The target is glutathione peroxidase-like peroxiredoxin 2.

Target sequence: MTTSFYDLECKDKKGESFKFDQLKGKVVLIVNVASKCGFTPQYKELEELYKKYQDKGFVILGFPCNQFGKQEPGSDEQITEFCQLNYGVTFPIMKKIDVNGSNADSVYNYLKSQKAGLLGFKGIKWNFEKFLVDSNGKVVQRFSSLTKPSSLDQEIQSLLSK

Starting binder sequence: QSPEEIEAELQFLGDKVRIPAEKRLGRKATDEELKNAIREFYKGEAEDPTWETEINAMVAVLQQ

A model of the two together, with the target as the first chain:
């Protein structure tokens, strides 16, 4: 059986099903996030992209993940929520997942299968990696943790104009 | 991706593993100690055929 992006599902922060078939026709940016990471200023830029393009069919999905540096003293959800409150995040934040290893979420196993990272390695390497999905469900690009969200503006605009 | 951007990413990622490993050792890690720490950090992805290439590239950047 061939899996498409729109056959995927995940859980929202309440633990309820979020089916990706509702994303048909939208450009989607998927980001693994963490509340105690040096890259948490990227939340502000992600929110700026979301506000700029949300009414044009752009969606951001944030997936909290604790696999890189274990950067919280309390629960992952509490720390993630704190960072979101400090940066005014309004885009969807999903239930915390693993992105690597035998318990990796099926969304991330799919995304990794579609686009490799640096030097061809498919594993997620740090917080704030980004996958960009076009309006037909094709994963068109993957960006490292070091890529600022603001640098994606032109690509997002281009995908939305199709 | 420029060679400089690749090197910066490898340096950044390698340091995320190297710094805690050297803190535990109390000294500078050898090449093999760095490789093993990186392998452990990403062990769930060991089936990827580019695994060793990525690890060797990180160690090469970290040790210059």
């Amino acid at each position: 059986m061939t899996t498409s992006f729109y056959d995927l599902e995940c859980k929202d922060k309440k633990g309820e099903s979020f089916k990706f078939d509702q994303l048909k026709g939208k450009v989607v940016l998927i980001v693994n996030v963490a509340s105690k990471c040096g890259f948490t200023p990227q939340y502000k830029e992600l929110e700026e992209l979301y506000k700029k393009y949300q009414d044009k069919g752009f969606v951001i999905l944030g997936f909290p993940c604790n696999q890189f540096g274990k950067q919280e003293p309390g629960s992952d959800e509490q720390i993630t929520e704190f960072c979101q409150l400090n940066y005014g995040v309004t885009f969807p934040i999903m239930k915390k997942i693993d992105v690597n290893g035998s318990n990796a979420d099926s969304v991330y196993n799919y995304l990794k299968s579609q686009k490799a990272g640096l030097l061809g390695f498919k594993g997620i390497k740090w917080n704030f990696e980004k996958f960009l999905v076009d309006s037909n469900g094709k994963v068109v690009q993957r960006f490292s943790s070091l890529t600022k969200p603001s640098s994606l503006d032109q690509e997002i605009q281009s995908l939305l104009s199709k | 991706q420029s060679p400089e951007e690749i090197e910066a990413e490898l340096q950044f990622l390698g340091d995320k593993v190297r710094i805690p490993a050297e803190k535990r050792l109390g000294r500078k890690a050898t090449d093999e100690e760095l490789k093993n720490a990186i392998r452990e950090f990403y062990k769930g992805e060991a089936e990827d055929p580019t695994w060793e290439t990525e690890i060797n590239a990180m160690v090469a950047v970290l040790q210059q």

Every structure and every change in binding described here is computed, not measured.

Trial 1 makes the mutation F12Y in the binder's first helix, where F12 rests against target residues F39, W126 and L146. When it is introduced into the starting design, predicted binding declines. Y12 still reaches F39 and L146 but leaves W126, which binder L13 now touches. The added hydroxyl probably suits this nonpolar patch poorly, and the starting sequence remains the working design.

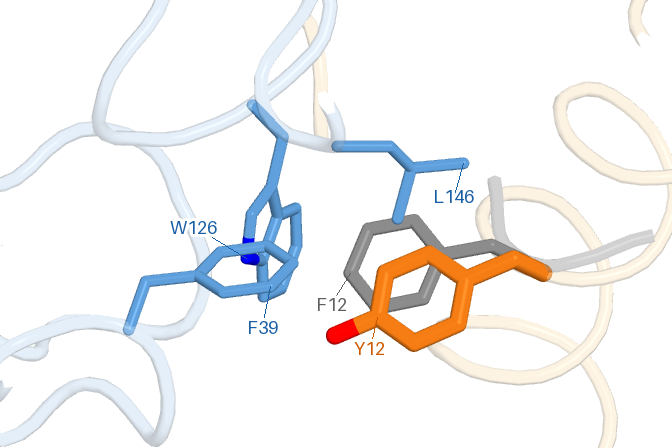
F12Y is shown with the old side chain in gray, the new one in orange, and target residues F39, W126 and L146 in blue. Throughout, dashed lines are the polar contacts of just the one model drawn; the description keeps to bonds found in a majority of the models.

Trial 2 makes T50A in the third helix, where T50 touches target G120 and hydrogen-bonds to the backbone of target F121. The variant is expected to bind more tightly than the working design. A50 gives up the hydrogen bond and lies against both residues, suggesting that a small nonpolar side chain fits this loop better. T50A is carried forward.

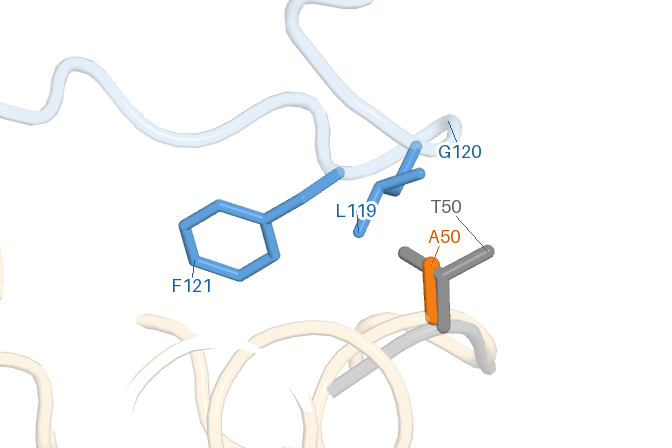
T50A is shown beside target residues L119, G120 and F121.

Trial 3 combines K16W and D48Y. K16, in the first helix, leans on target W126, while D48, in a binder loop, touches target F121 and hydrogen-bonds to the backbone of target K122. With both mutations, the complex is predicted to form far less readily. The variant cannot be placed reliably on the target, so no contacts explain the result, and neither mutation can be blamed alone.

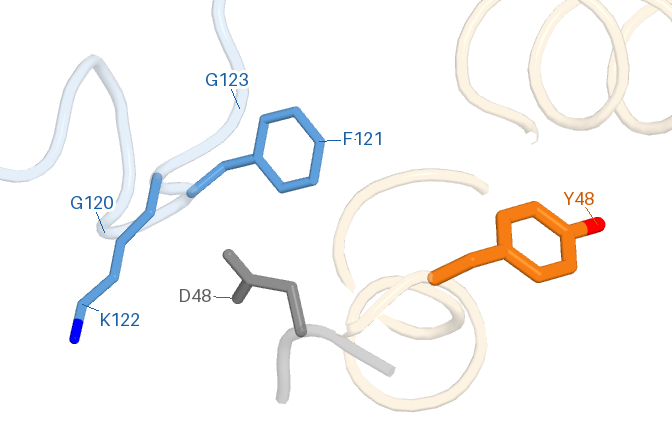
D48Y is shown with the variant laid onto the earlier design's pose, near target G120, F121, K122 and G123.

Trial 4 pairs K16M with G44A. Binder K16 contacts target W126, and G44, in the binder's loop, only grazes target G101. As a result of the pair, predicted affinity is gained. M16 and A44 keep those same contacts, while binder L10 loses target L119. Methionine may suit the tryptophan ring, or alanine may stiffen the loop, but their effects are not separated. Both join the working design.

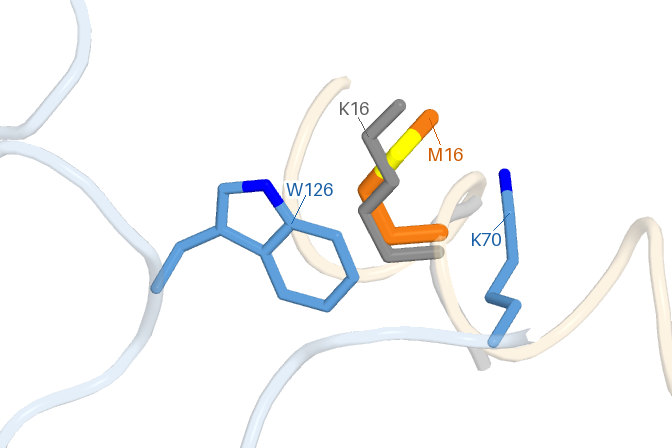
K16M is shown with target residues K70 and W126.

Trial 5 makes W51L in the third helix, where W51 sits against target F121. When it enters the working design, predicted binding holds steady. L51 still meets F121, so a large ring seems unnecessary here. Elsewhere, binder Q1 replaces L10 against target L118, binder E9 gains a salt bridge to target K125, and binder L13 reaches target W126. The working design keeps W51.

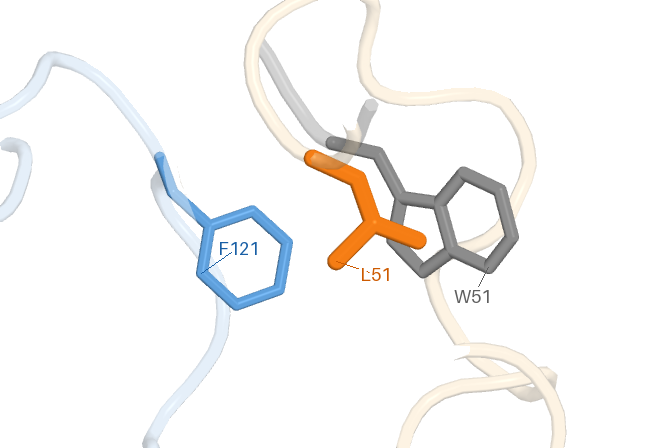
W51L is shown next to target F121.

Trial 6 makes M16Y, changing the methionine that lies on target W126. The variant is expected to bind far less tightly than the working design. Y16 retains W126 and adds a hydrogen bond to the backbone of target K70. Binder E9 and L13 gain the same contacts as in trial 5, and binder L10 loses target L118. These changes do not explain so large a decline, though a rigid ring may fit worse than a flexible chain. M16 stays.

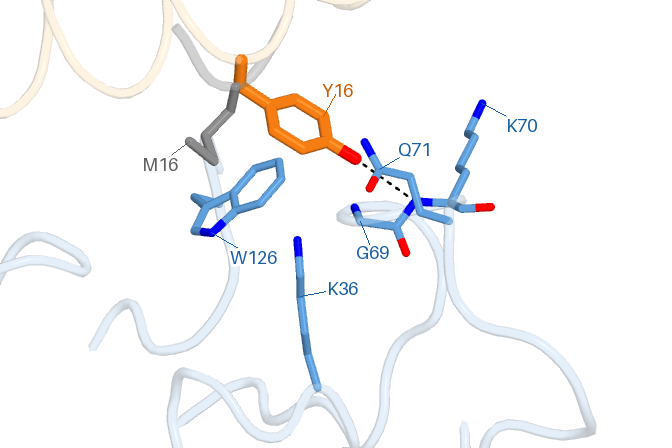
M16Y is shown among target residues K36, G69, K70, Q71 and W126.

Trial 7 makes E45Y in the binder's loop. E45 nestles against target N100, F121 and G123, hydrogen-bonds to the backbone of G101 and forms a salt bridge with K112. Upon this mutation, the modelled complex forms much less readily. Y45 keeps the packing and hydrogen-bonds to N100, but the links to G101 and K112 vanish. Binder D48 also loses its hydrogen bond, and binder A50 leaves target G120. The glutamate, which is retained, probably anchors this whole stretch.

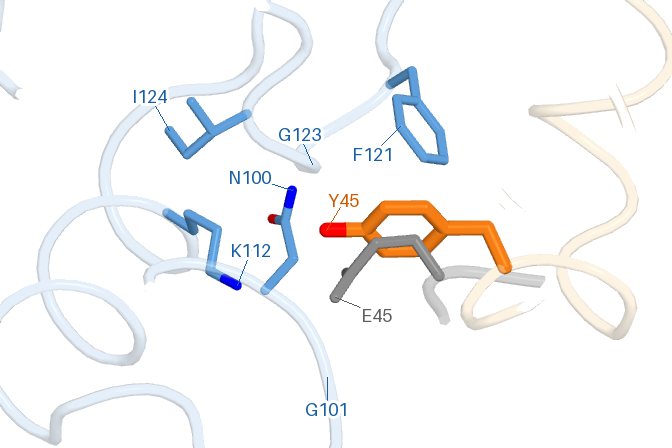
E45Y is shown with target residues N100, G101, K112, F121, G123 and I124.

Trial 8 makes E45Q, replacing the glutamate that engages target G101 and K112 with a neutral residue of similar size. As a result, much predicted affinity is lost. Q45 touches target N100 and hydrogen-bonds to the backbone of I124, but the glutamate's other contacts disappear, and binder A50 again leaves target G120. Shape alone apparently cannot stand in for the charged carboxylate, and E45 stays.

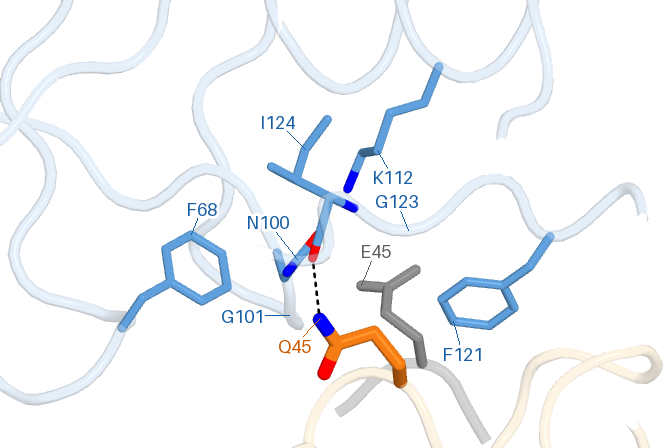
E45Q is shown with target residues F68, N100, G101, K112, F121, G123 and I124.

Trial 9 makes I6W in the first helix, where I6 touches target L118. When it is introduced, computed binding is about unchanged. W6 spans target L118 and L119, while binder E9, L10 and L13 change contacts as in trial 6. The wider reach of W6 may simply offset the contact that L10 loses. The working design keeps I6.

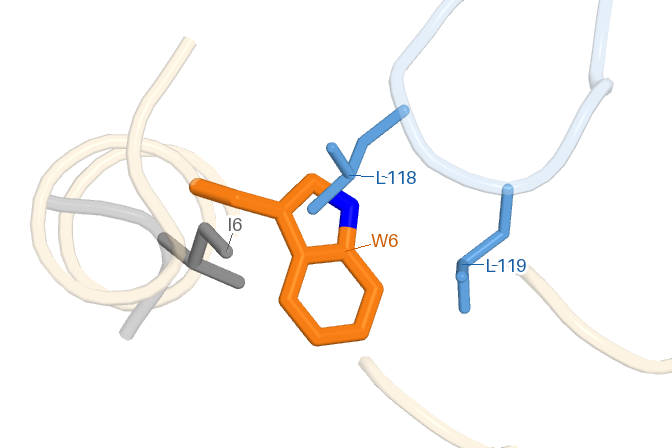
I6W is shown beside target L118 and L119.

Trial 10 combines E45Y with W51M. Both original residues touch target F121, and E45 also holds target G101 and K112. The variant is expected to bind much less tightly than the working design. M51 stays on F121, Y45 hydrogen-bonds to target N100 and the I124 backbone, and binder E9 pairs with target K125. Since E45Y alone is similarly costly, the missing G101 and K112 links are the likely cause. Neither mutation is kept.

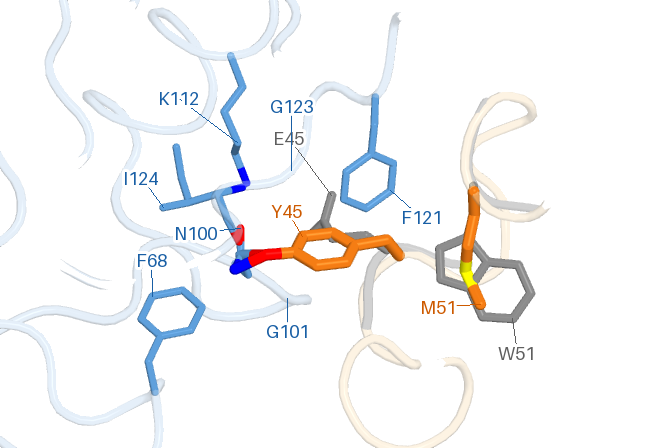
The E45Y, W51M variant is shown with target F68, N100, G101, K112, F121, G123 and I124.

Trial 11 makes M16K, F41Q and E54L. M16 touches target W126, and F41, in the second helix, rests on target F68 and W126. E54, in the third helix, contacts target L119, F121 and K125, forming a salt bridge with the lysine. Upon these mutations, the complex is predicted to form more readily. K16 keeps W126, Q41 only brushes F68 and W126, and L54 lies against target L118, F121 and K125. Binder E9 now supplies a salt bridge to K125, and binder A44 reaches target N100. Leucine plausibly suits its largely nonpolar surroundings, though no mutation is isolated here. All three are carried forward.

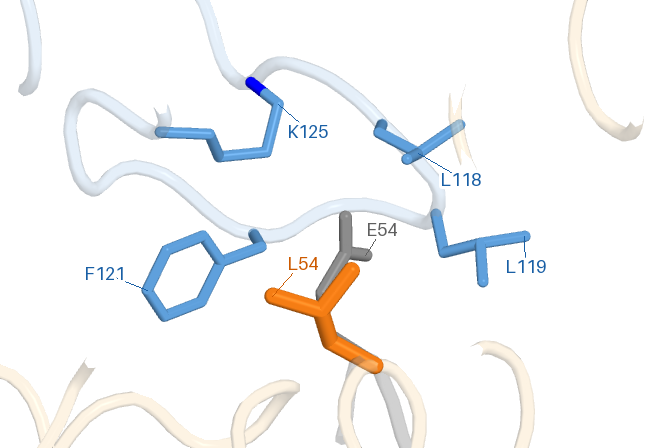
E54L is shown with target residues L118, L119, F121 and K125.

Trial 12 makes D48R, changing the loop aspartate that touches target F121 and bonds to the K122 backbone. As a result, predicted affinity falls sharply. R48 finds no lasting contact with the target, and binder A44 loses target N100. Arginine's side chain cannot accept a hydrogen bond as aspartate's does, and its charge may be unwelcome beside a lysine-bearing loop. D48 stays.

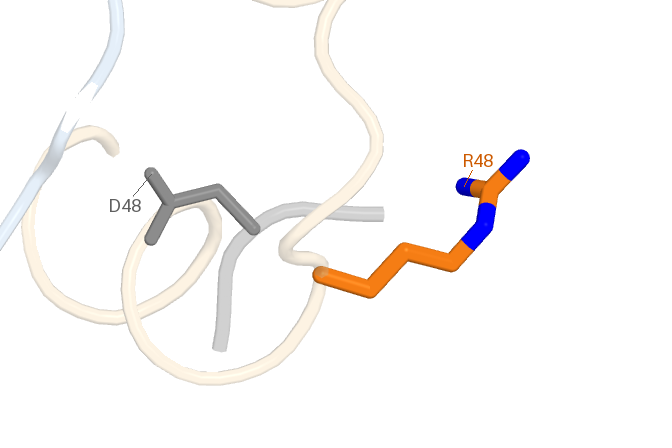
D48R is shown with the old binder laid onto the new pose and no target residue close enough to draw.

Trial 13 pairs L13E, in the first helix, with L54D. Both leucines touch target K125, and L54 also meets target L118 and F121. When the pair is introduced, predicted binding declines steeply. Each new acid forms a salt bridge with K125, but D54 leaves L118 and E13 sits near the like charge of target E129. Binder E9 loses both L118 and its own salt bridge. The new ion pairs probably fail to repay the lost nonpolar contact, and both leucines stay.

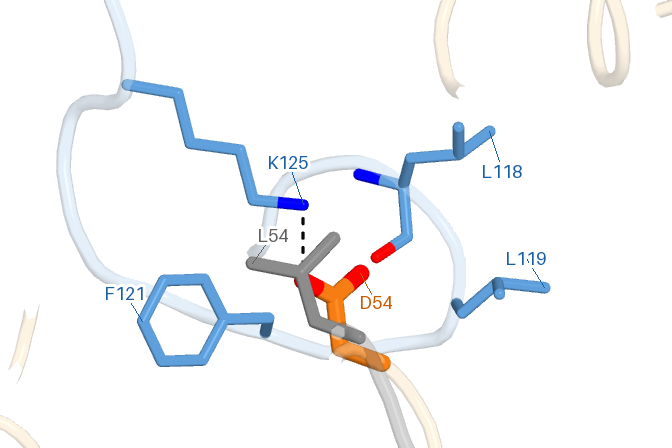
L54D is shown with target residues L118, L119, F121 and K125.

Trial 14 combines F12A and L54M. In the working design, F12 lies on target W126 and L146, and L54 on target L118, F121 and K125. The variant is expected to bind less tightly. A12 keeps only L146, and M54 no longer reaches L118. Either loss of hydrophobic contact could be responsible, and neither mutation is kept.

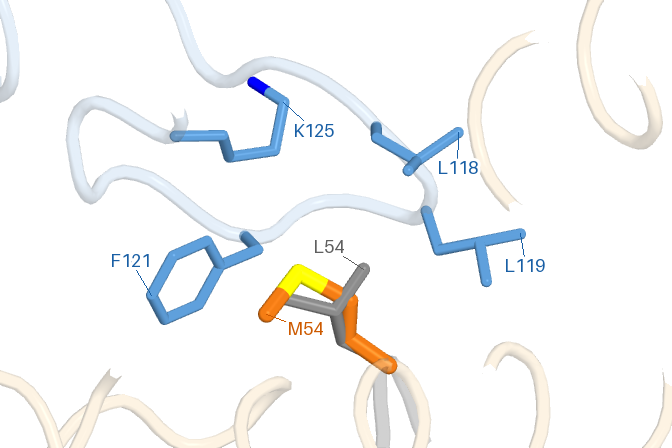
L54M is shown beside target residues L118, L119, F121 and K125.

Trial 15 makes Y42I in the second helix, where Y42 lies along target K125 and hydrogen-bonds to its backbone. Upon this mutation, the modelled complex forms less readily. I42 touches target F121 instead, probably because it lacks both the reach and the hydroxyl needed to hold K125. Y42 stays.

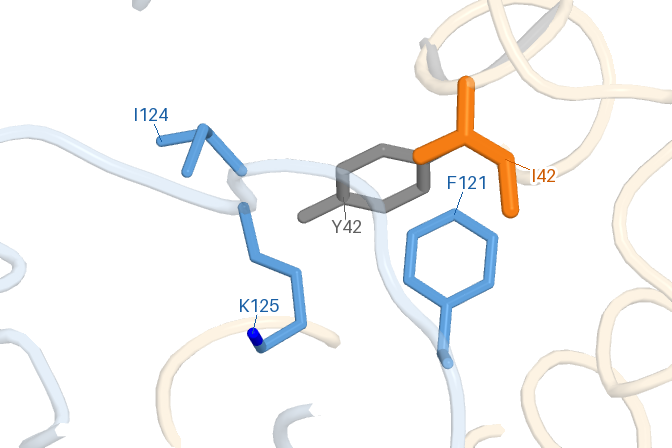
Y42I is shown with target residues F121, I124 and K125.

Trial 16 makes D48K, again replacing the aspartate that meets target F121 and the K122 backbone. As a result, predicted affinity is lost, though less than with arginine. K48 makes no consistent target contact. The missing hydrogen bond acceptor is again a likely reason, and the mutation is dropped.

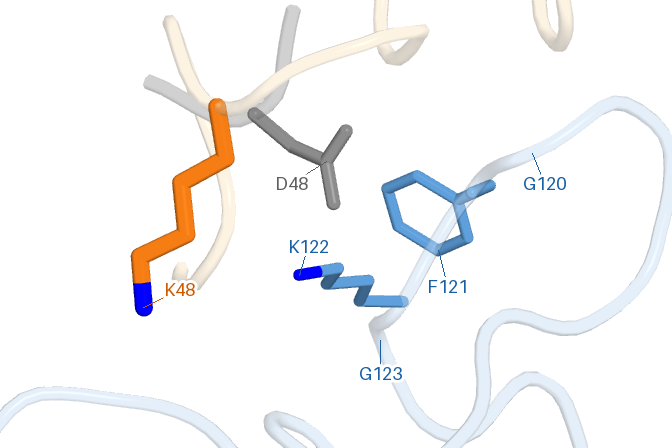
D48K is shown near target residues G120, F121, K122 and G123.

Trial 17 makes D48L, putting a nonpolar side chain of similar size where aspartate bonds to the backbone of target K122. When it enters the working design, predicted binding declines greatly. L48 touches target F121 and K122 but makes no hydrogen bond. Because a neutral residue also does poorly, charge repulsion alone is unlikely to explain this position. D48 is retained.

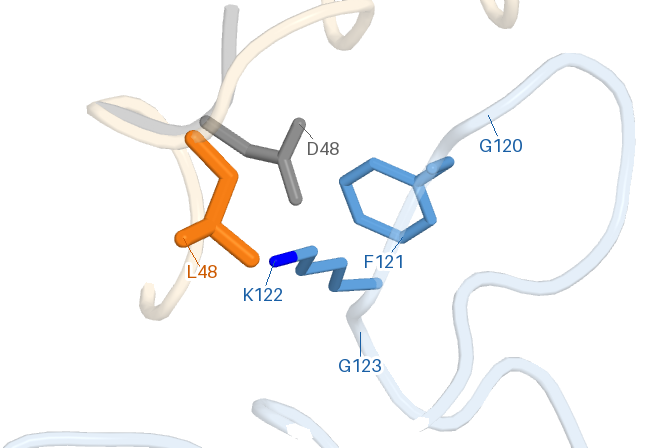
D48L is shown with target residues G120, F121, K122 and G123.

Trial 18 makes E45Q, L54E and I55L. E45 holds target G101 and K112, L54 rests on target L118, F121 and K125, and its helix neighbor I55 has no regular target contact. The variant is expected to bind far less tightly than the working design. Q45 trades the G101 and K112 links for a hydrogen bond to the target's I124 backbone. E54 leaves L118 and takes over the K125 salt bridge from binder E9, while L55 remains uninvolved. Given trial 8, E45Q could account for much of the decline. None of these mutations is kept.

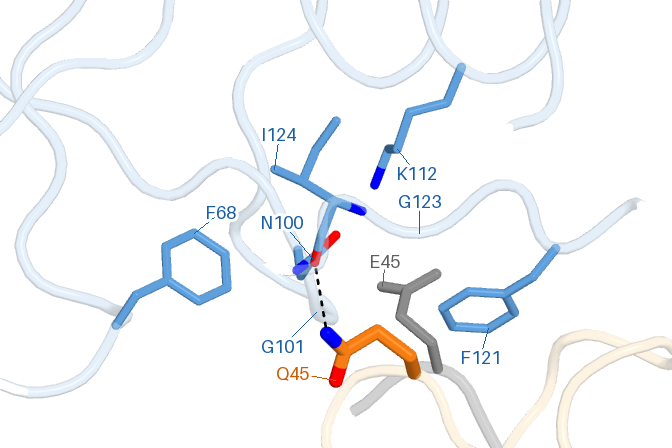
E45Q is shown among target residues F68, N100, G101, K112, F121, G123 and I124.

The best design overall is that of trial 11. It differs from the start by F41Q, G44A, T50A and E54L, and is predicted to bind far better, with a confidently modelled interface.

Final binder sequence: QSPEEIEAELQFLGDKVRIPAEKRLGRKATDEELKNAIREQYKAEAEDPAWETLINAMVAVLQQ

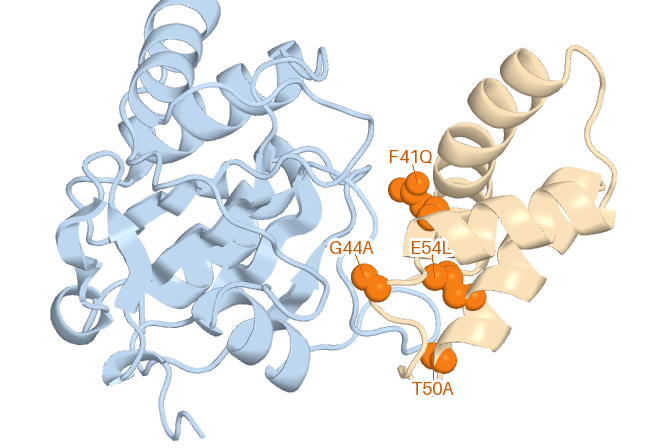
The whole final complex is shown with the target in pale blue, the binder in pale orange, and the side chains that differ from the start as orange spheres.

Against this target, the predictions favor a binder that holds the loop from target L118 to W126 with precise polar anchors amid nonpolar contacts. Binder position 45 calls for glutamate, which reaches target K112 and the G101 backbone. Position 48 calls for aspartate, bonded to the target's K122 backbone, and position 42 for tyrosine, bonded to its K125 backbone. Around these anchors, the favored binder has phenylalanine at 12, alanine at 50 and a flexible lysine or methionine at 16. Leucines at 13 and 54, glutamine at 41 and alanine at 44 are supported only by combined mutations, while position 6 tolerates tryptophan and position 51 leucine.

The predictions argue against removing the binder's acid at 45 or 48, placing tyrosine at 12 or a bulky ring at 16, and crowding target K125 with acids in place of leucines. An added hydrogen bond or salt bridge does not by itself improve predicted binding, so each should be weighed against the contacts it displaces.